A minibinder against nickel superoxide dismutase

The starting design was a 65-residue, three-helix minibinder that laid its first helix against a nickel superoxide dismutase from the Terrabacteria group. Every structure and binding outcome here was predicted by computer, and none was measured.

Target sequence: MIRERLLRAIAPRHTAHAHCDIPCGVYDPQQARIEAESCYKIIQKYNDSSDEVFRQRCMHVKEERAELTKHHINVMWHDYFKPEHLEKFSDLHDVCWKASKQASQVKRTVDIGEAQTLLDLIDRIDHMWRATGGAEATRMQQLQPVGGSGAPKSDSITDSGKASADATTANPS

Starting design: QPVSERDERRMRHYVAYFLEKDGTLSDEQIEEILDDLLEVDDPGERELYRRILRRYAAAMERANQ

The predicted pose of the binder on its target:
């Protein structure tokens, strides 16, 4: 859209540092779901206990898991999803923003409904990922073991908009 | 201080969301973006990103004139 072109035109210049262009890896919203499910179960354990030391440990672990959830949501949002996906899913940014905010809310609450809302938003991200070919791309990468024989090597600078399945292949034949 | 390509992409996604919803980017929304964007709240990095977000908001408002 014209807004995206304008924002790109005024963006600050990038550095020449190679780490700014680290190739994207495997993208699977299951990473976020696992951490969010842990938050859900920890909230249950917290609410079922009156042992204050145990409750404090629950809160600490839940905060860590919620931050991991937010991280994995943001990887999907900023590193997997591309502008062409917005044409198919006009609510893509809204869903990802809300999911990221919901992970922060789950960090600070023991309300199980908040964890369920987070899981529902992750399910929406999963749907978008599947509908944009992400599940198939991840399946194709999983059929080529890391360090195994010759998946086709490509330069890490080749950007086709699919998962970089061959960036970690180290064993040329 | 230069900003990484990944962080610029993140900022563009946030700005696109709020501009689509509200047509402008308020100072309160900028602080909310910074809270989500920065994992560690470094005051220098926060001020740098705040300036960038304000420039995006001003540029989009001029383009809409």
């Amino acid at each position: 859209m014209i807004r995206e072109r304008l924002l790109r035109a005024i963006a600050p210049r990038h550095t020449a540092h190679a780490h700014c262009d680290i190739p994207c890896g495997v993208y699977d919203p299951q990473q976020a779901r696992i951490e969010a499910e842990s938050c859900y179960k920890i909230i249950q354990k917290y609410n079922d206990s009156s042992d204050e030391v145990f409750r404090q440990r629950c809160m600490h672990v839940k905060e860590e898991r919620a931050e991991l959830t937010k991280h994995h949501i943001n990887v999907m949002w900023h590193d997997y999803f591309k502008p062409e996906h917005l044409e198919k899913f006009s609510d893509l940014h809204d869903v990802c923003w809300k999911a990221s905010k919901q992970a922060s809310q789950v960090k600070r609450t023991v309300d199980i409904g908040e964890a369920q809302t987070l899981l529902d938003l992750i399910d929406r991200i999963d749907h978008m990922w599947r509908a944009t070919g992400g599940a198939e791309a991840t399946r194709m990468q999983q059929l080529q073991p890391v360090g195994g024989s010759g998946a086709p090597k490509s330069d890490s600078i080749t950007d086709s908009g699919k998962a970089s399945a061959d960036a970690t292949t180290a064993n040329p034949s | 201080q230069p900003v990484s390509e990944r962080d610029e992409r993140r900022m563009r996604h946030y700005v696109a969301y709020f501009l689509e919803k509200d047509g402008t980017l308020s100072d309160e929304q900028i602080e909310e973006i910074l809270d989500d964007l920065l994992e560690v709240d470094d005051p220098g990095e926060r001020e740098l990103y705040r300036r960038i977000l304000r420039r995006y908001a001003a540029a989009m408002e001029r383009a809409n004139q």

On that first helix, the binder's His13, Tyr14, Tyr17 and Phe18 covered an aromatic patch formed by the target's Trp77, His78, His93 and Trp97. Salt bridges flanked it, from binder Arg6 and Arg9 to target Asp79, and from acidic residues on the second helix to target Lys70 and Lys101. The third helix leaned on the target's N-terminal segment. Each candidate was made from the best design so far, the parent, and compared with it.

In the A16L+L37M candidate, predicted recognition of the target was better. On the first helix, Ala16 had only grazed target Leu7 and His93, while the larger leucine rested against both. On the second, Leu37 had lacked a steady partner, while methionine reached target Trp97 and Ser100. Target Lys70 also traded its salt bridge with binder Asp36 for one with Glu39. Added nonpolar contact at either site plausibly helped, and both replacements were carried forward.

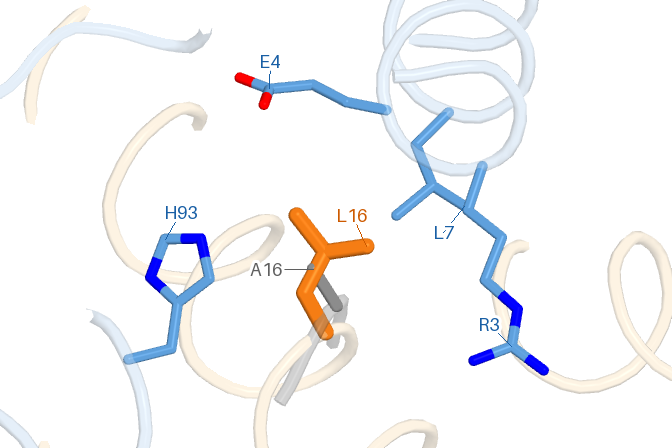
A16L is shown with the old side chain in gray, the new one in orange, and target Arg3, Glu4, Leu7 and His93 in blue. These views use one predicted model apiece and draw its polar contacts as dashes; a bond that most other predictions lack is treated as absent in the text.

From what the model said, Q1M+E32Y likely diminished binding greatly. In the parent, Gln1 had no lasting contact, but Glu32, on the second helix, lay against target Trp97 and paired with Lys101. Tyrosine cannot supply that negative charge, a possible cause, although the candidate had no reliable pose to inspect. The parent stayed.

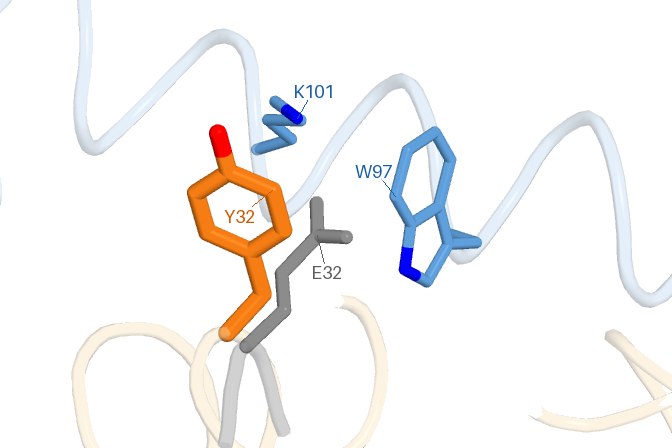
E32Y is shown with target Trp97 and Lys101.

With V15F+D36G introduced, predicted affinity fell sharply, and the pair was dropped. Val15 had made no steady contact, whereas Asp36 had a salt bridge to target Lys101 and a backbone hydrogen bond with Lys70. The new complex was uncertain, but glycine removes the charge and tends to loosen helices, and either could have hurt.

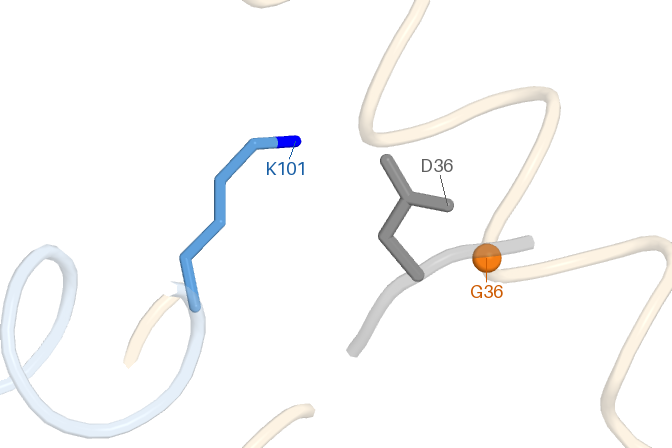
D36G is laid onto the parent's pose beside target Lys101.

When H13A+E39F was made, binding was expected to be far poorer, and the parent was retained. His13 had nestled against target Trp77 and His78, and Glu39, in the loop after the second helix, had paired with target Lys70. Alanine may have been too small for the aromatic patch, or the salt bridge may have been missed. No dependable pose emerged to show the new contacts.

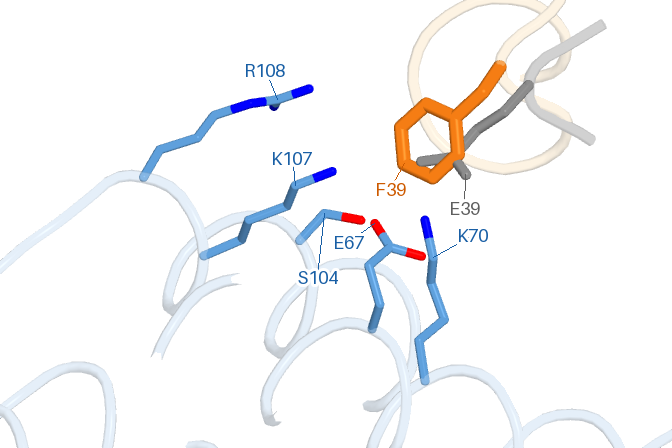
E39F appears with target Glu67, Lys70, Ser104, Lys107 and Arg108.

For modelled binding, R10T+Y56I was strongly detrimental. Arg10 had rested on target His78, while Tyr56, on the third helix, had no stable contact in the parent. Short, branched threonine has less reach than arginine and suits a helix less well, which might explain the loss. The candidate could not be placed with confidence and was set aside.

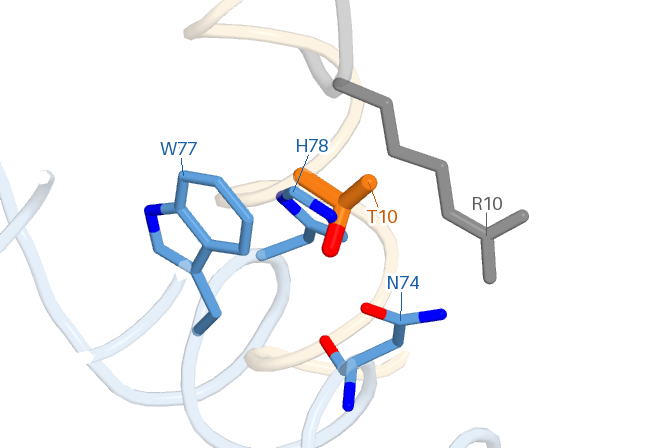
R10T is laid onto the parent's pose near target Asn74, Trp77 and His78.

The computed binding call for Y17L+R55I was a large loss, leaving the parent in place. Tyr17 had spread its ring across target His93, Asp94 and Trp97, while Arg55 had no regular partner. Leucine lacks both the flat ring and the hydroxyl, so position 17 was the likelier cause, though the new pose was unresolved.

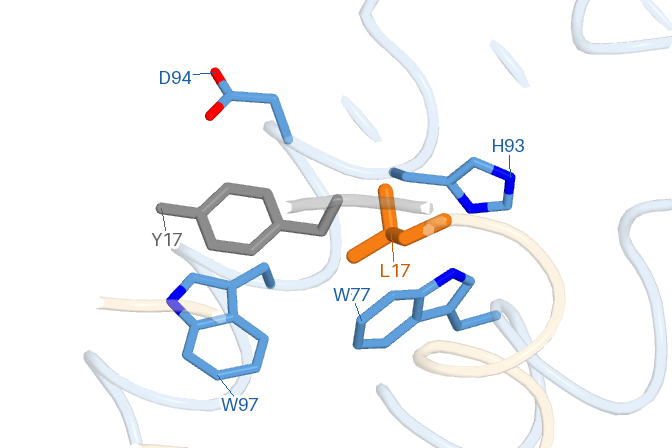
Y17L is laid onto the parent's pose among target Trp77, His93, Asp94 and Trp97.

In the R6K+R9T candidate, predicted recognition was poorer. Arg6 had no steady contact in the parent, but Arg9 had touched target His78 and formed a salt bridge with Asp79. Lysine preserves a positive charge and threonine does not, suggesting that the missing bridge mattered. The pose was uncertain, and neither replacement was kept.

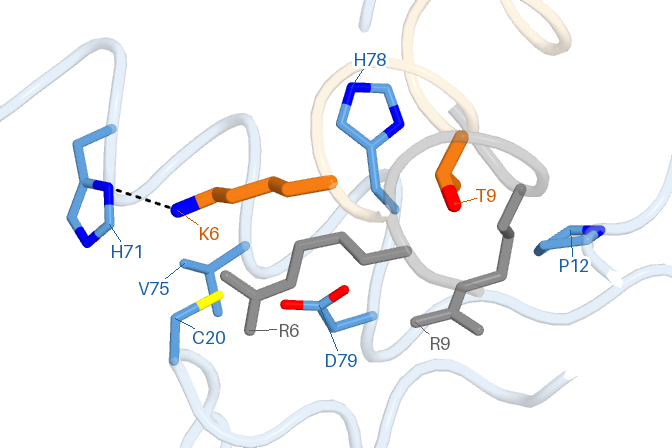
R6K+R9T is shown with target Pro12, Cys20, His71, Val75, His78 and Asp79.

According to the model, H13I+F18L likely enhanced binding. Ile13 met target Trp77 and His78 as histidine had, and Leu18 took over phenylalanine's contact with target Trp97. The binder shifted, bringing its Arg10 near the like-charged target Lys70. A bulky aliphatic group evidently could serve at position 13, but the similar contacts did not explain the gain. This candidate became the parent.

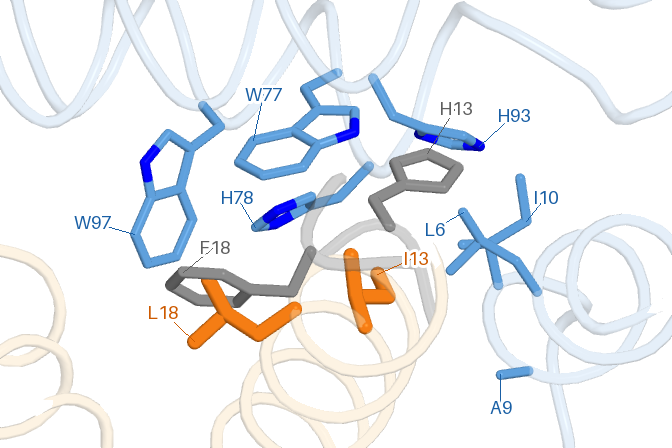
H13I+F18L appears with target Leu6, Ala9, Ile10, Trp77, His78, His93 and Trp97.

With P2E+L18F introduced, computed affinity fell steeply, and the parent stood. Pro2, in the binder's opening loop, had no steady contact, and Leu18 had lain against target Trp97. No trustworthy pose was found. Since phenylalanine had met that same tryptophan in earlier designs, the contacts offered no clear explanation.

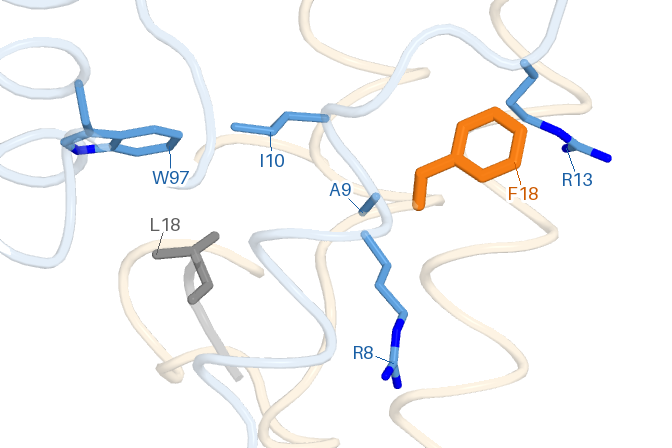
L18F is laid onto the parent's pose with target Arg8, Ala9, Ile10, Arg13 and Trp97.

When R10M+E20M was made, binding was predicted to be poorer. Met10 kept arginine's contact with target His78 and removed the positive charge near Lys70. Farther along the first helix, Glu20 had formed a salt bridge with target Arg3, which Met20 only brushed in a shifted pose. In this setting, losing that pairing may have outweighed any relief from repulsion. The candidate was discarded.

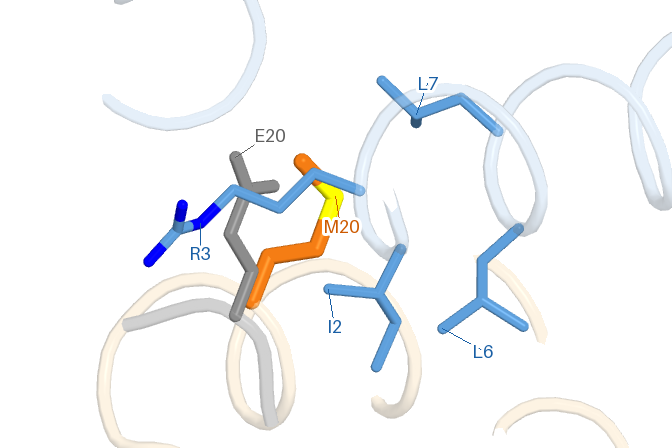
E20M is shown with target Ile2, Arg3, Leu6 and Leu7.

For predicted binding, R12D+M60W was highly detrimental and went no further. Arg12 had only skimmed target Ala11, and Met60, on the third helix, had no lasting contact in the parent. One replacement reversed a charge and the other added bulk, but without a reliable new pose, these sparse contacts left the loss unexplained.

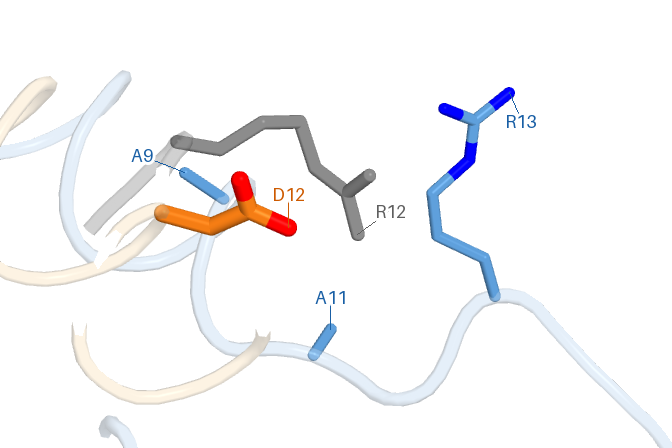
R12D is laid onto the parent's pose near target Ala9, Ala11 and Arg13.

The modelled binding call for R12A+E39L was a large loss. Position 12 stayed marginal, grazing target Ile10 instead of Ala11. Glu39, however, had made salt bridges with target Lys70, Lys107 and Arg108, and leucine held none of them. The binder shifted and its Arg6 paired with target Asp79, apparently too little compensation for leaving that basic cluster. The parent was kept.

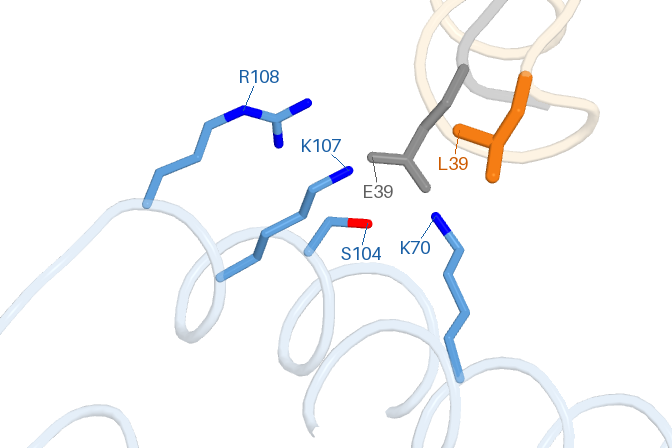
E39L appears with target Lys70, Ser104, Lys107 and Arg108.

In the L18Q+E39Q candidate, computed recognition was far poorer, so the parent remained. Leu18 had offered target Trp97 a nonpolar surface, and Glu39 had offered the basic cluster a negative charge. Glutamine is polar and neutral, so it plausibly suited neither job, although its own contacts could not be established.

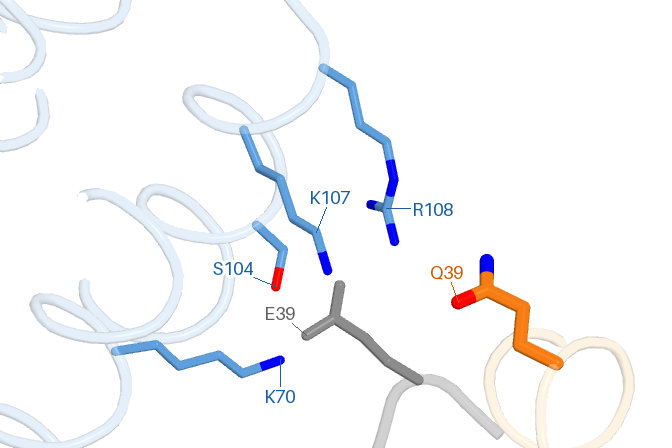
E39Q is laid onto the parent's pose beside target Lys70, Ser104, Lys107 and Arg108.

By the model's account, L18F+E61R likely enhanced binding greatly, and it became the parent. Phe18 lay on target Trp97 as leucine had, while position 61, on the third helix, had no steady contact before or after. In the shifted pose, binder Arg6 paired with target Asp79, Ile13 reached target His93, and Tyr14 hydrogen-bonded to target His78. Binder Arg10 moved away from target Lys70, and Asp36 gave up links to target Ser104 and Arg108. The new seating may explain the gain, but L18F had fared badly alongside P2E, so it could not take the credit alone.

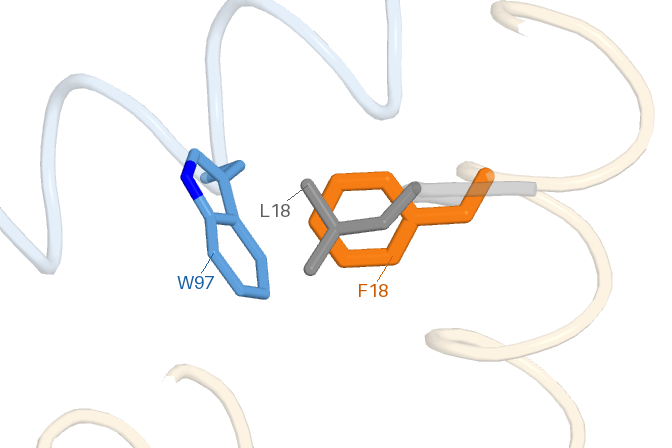
L18F is shown with target Trp97.

With E20M+T24D introduced, predicted affinity rose, and both replacements were adopted. In this parent Glu20 had no steady partner, whereas Met20 settled against target Ile2 and Leu86. Loop position 24 made no stable contact either way. Binder Leu16 also gained contact with target Ile10, and Met60 with target Leu6. Unlike in R10M+E20M, methionine here had no salt bridge to displace and found nonpolar neighbors, which may account for the different outcome.

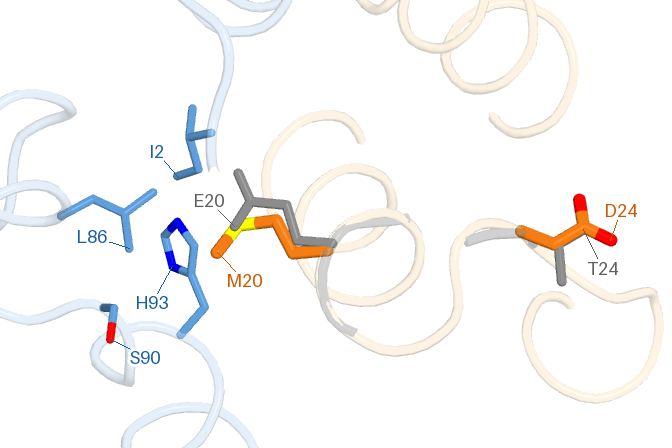
E20M+T24D is shown with target Ile2, Leu86, Ser90 and His93, with the old binder laid onto the new pose.

When Y14Q+E39D was made, binding was expected to be far poorer. Tyr14 had touched target Trp77, His78 and Trp97 and hydrogen-bonded to His78, and glutamine lacks its broad ring. Aspartate kept the charge of Glu39 but, being one carbon shorter, might not have reached target Lys70. The pose was unreliable and either replacement could have been responsible. Neither was kept.

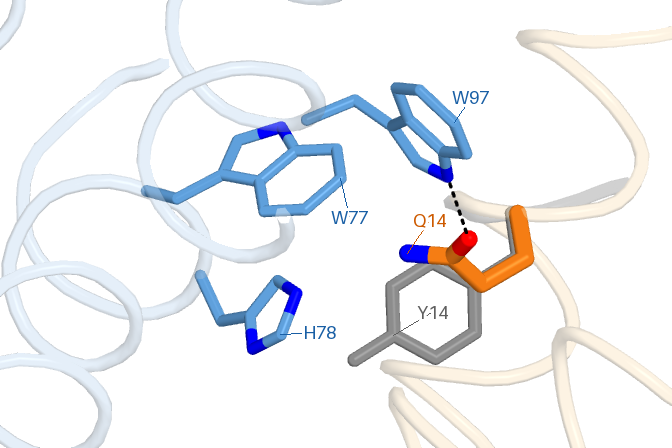
Y14Q appears with target Trp77, His78 and Trp97.

The best design overall carried H13I+A16L+E20M+T24D+L37M+E61R, with position 18 back to phenylalanine. It was predicted to bind far better than the start, through a confidently modelled interface.

Final design: QPVSERDERRMRIYVLYFLMKDGDLSDEQIEEILDDMLEVDDPGERELYRRILRRYAAAMRRANQ

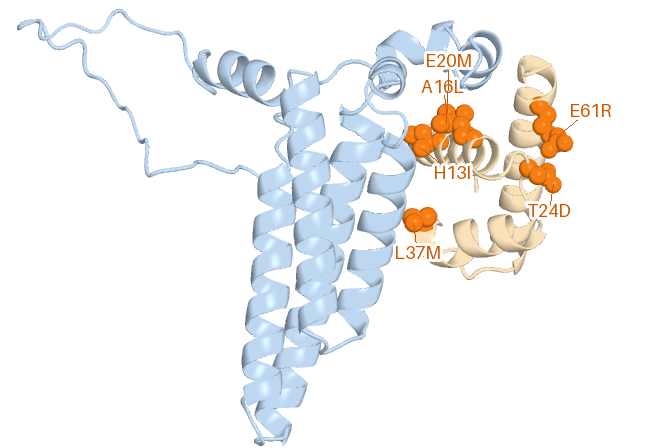
The final complex shows the target in pale blue and the binder in pale orange, with side chains that differ from the start as orange spheres.

The predictions favored a binder that covered the target's Trp77, His78, His93 and Trp97 with substantial side chains: isoleucine at 13, tyrosines at 14 and 17, and a nonpolar residue at 18, phenylalanine in the best design. Binder Met37 added cover on target Trp97, while Leu16, Met20 and Met60 met the target's nonpolar N-terminal residues. Around that core, they favored binder Arg6 and Arg9 facing target Asp79, Arg10 resting on target His78, Glu32 and Asp36 facing target Lys101, and Glu39 facing target Lys70.

Because replacements came in pairs, the lessons for single positions remained inferences. The changes to avoid appeared to be stripping the rings from 14 or 17, shrinking 13 to alanine, making 18 polar, and removing charges that already had partners. Glutamate at 39 looked especially worth keeping, since every candidate that replaced it, even with aspartate, was predicted to bind far worse.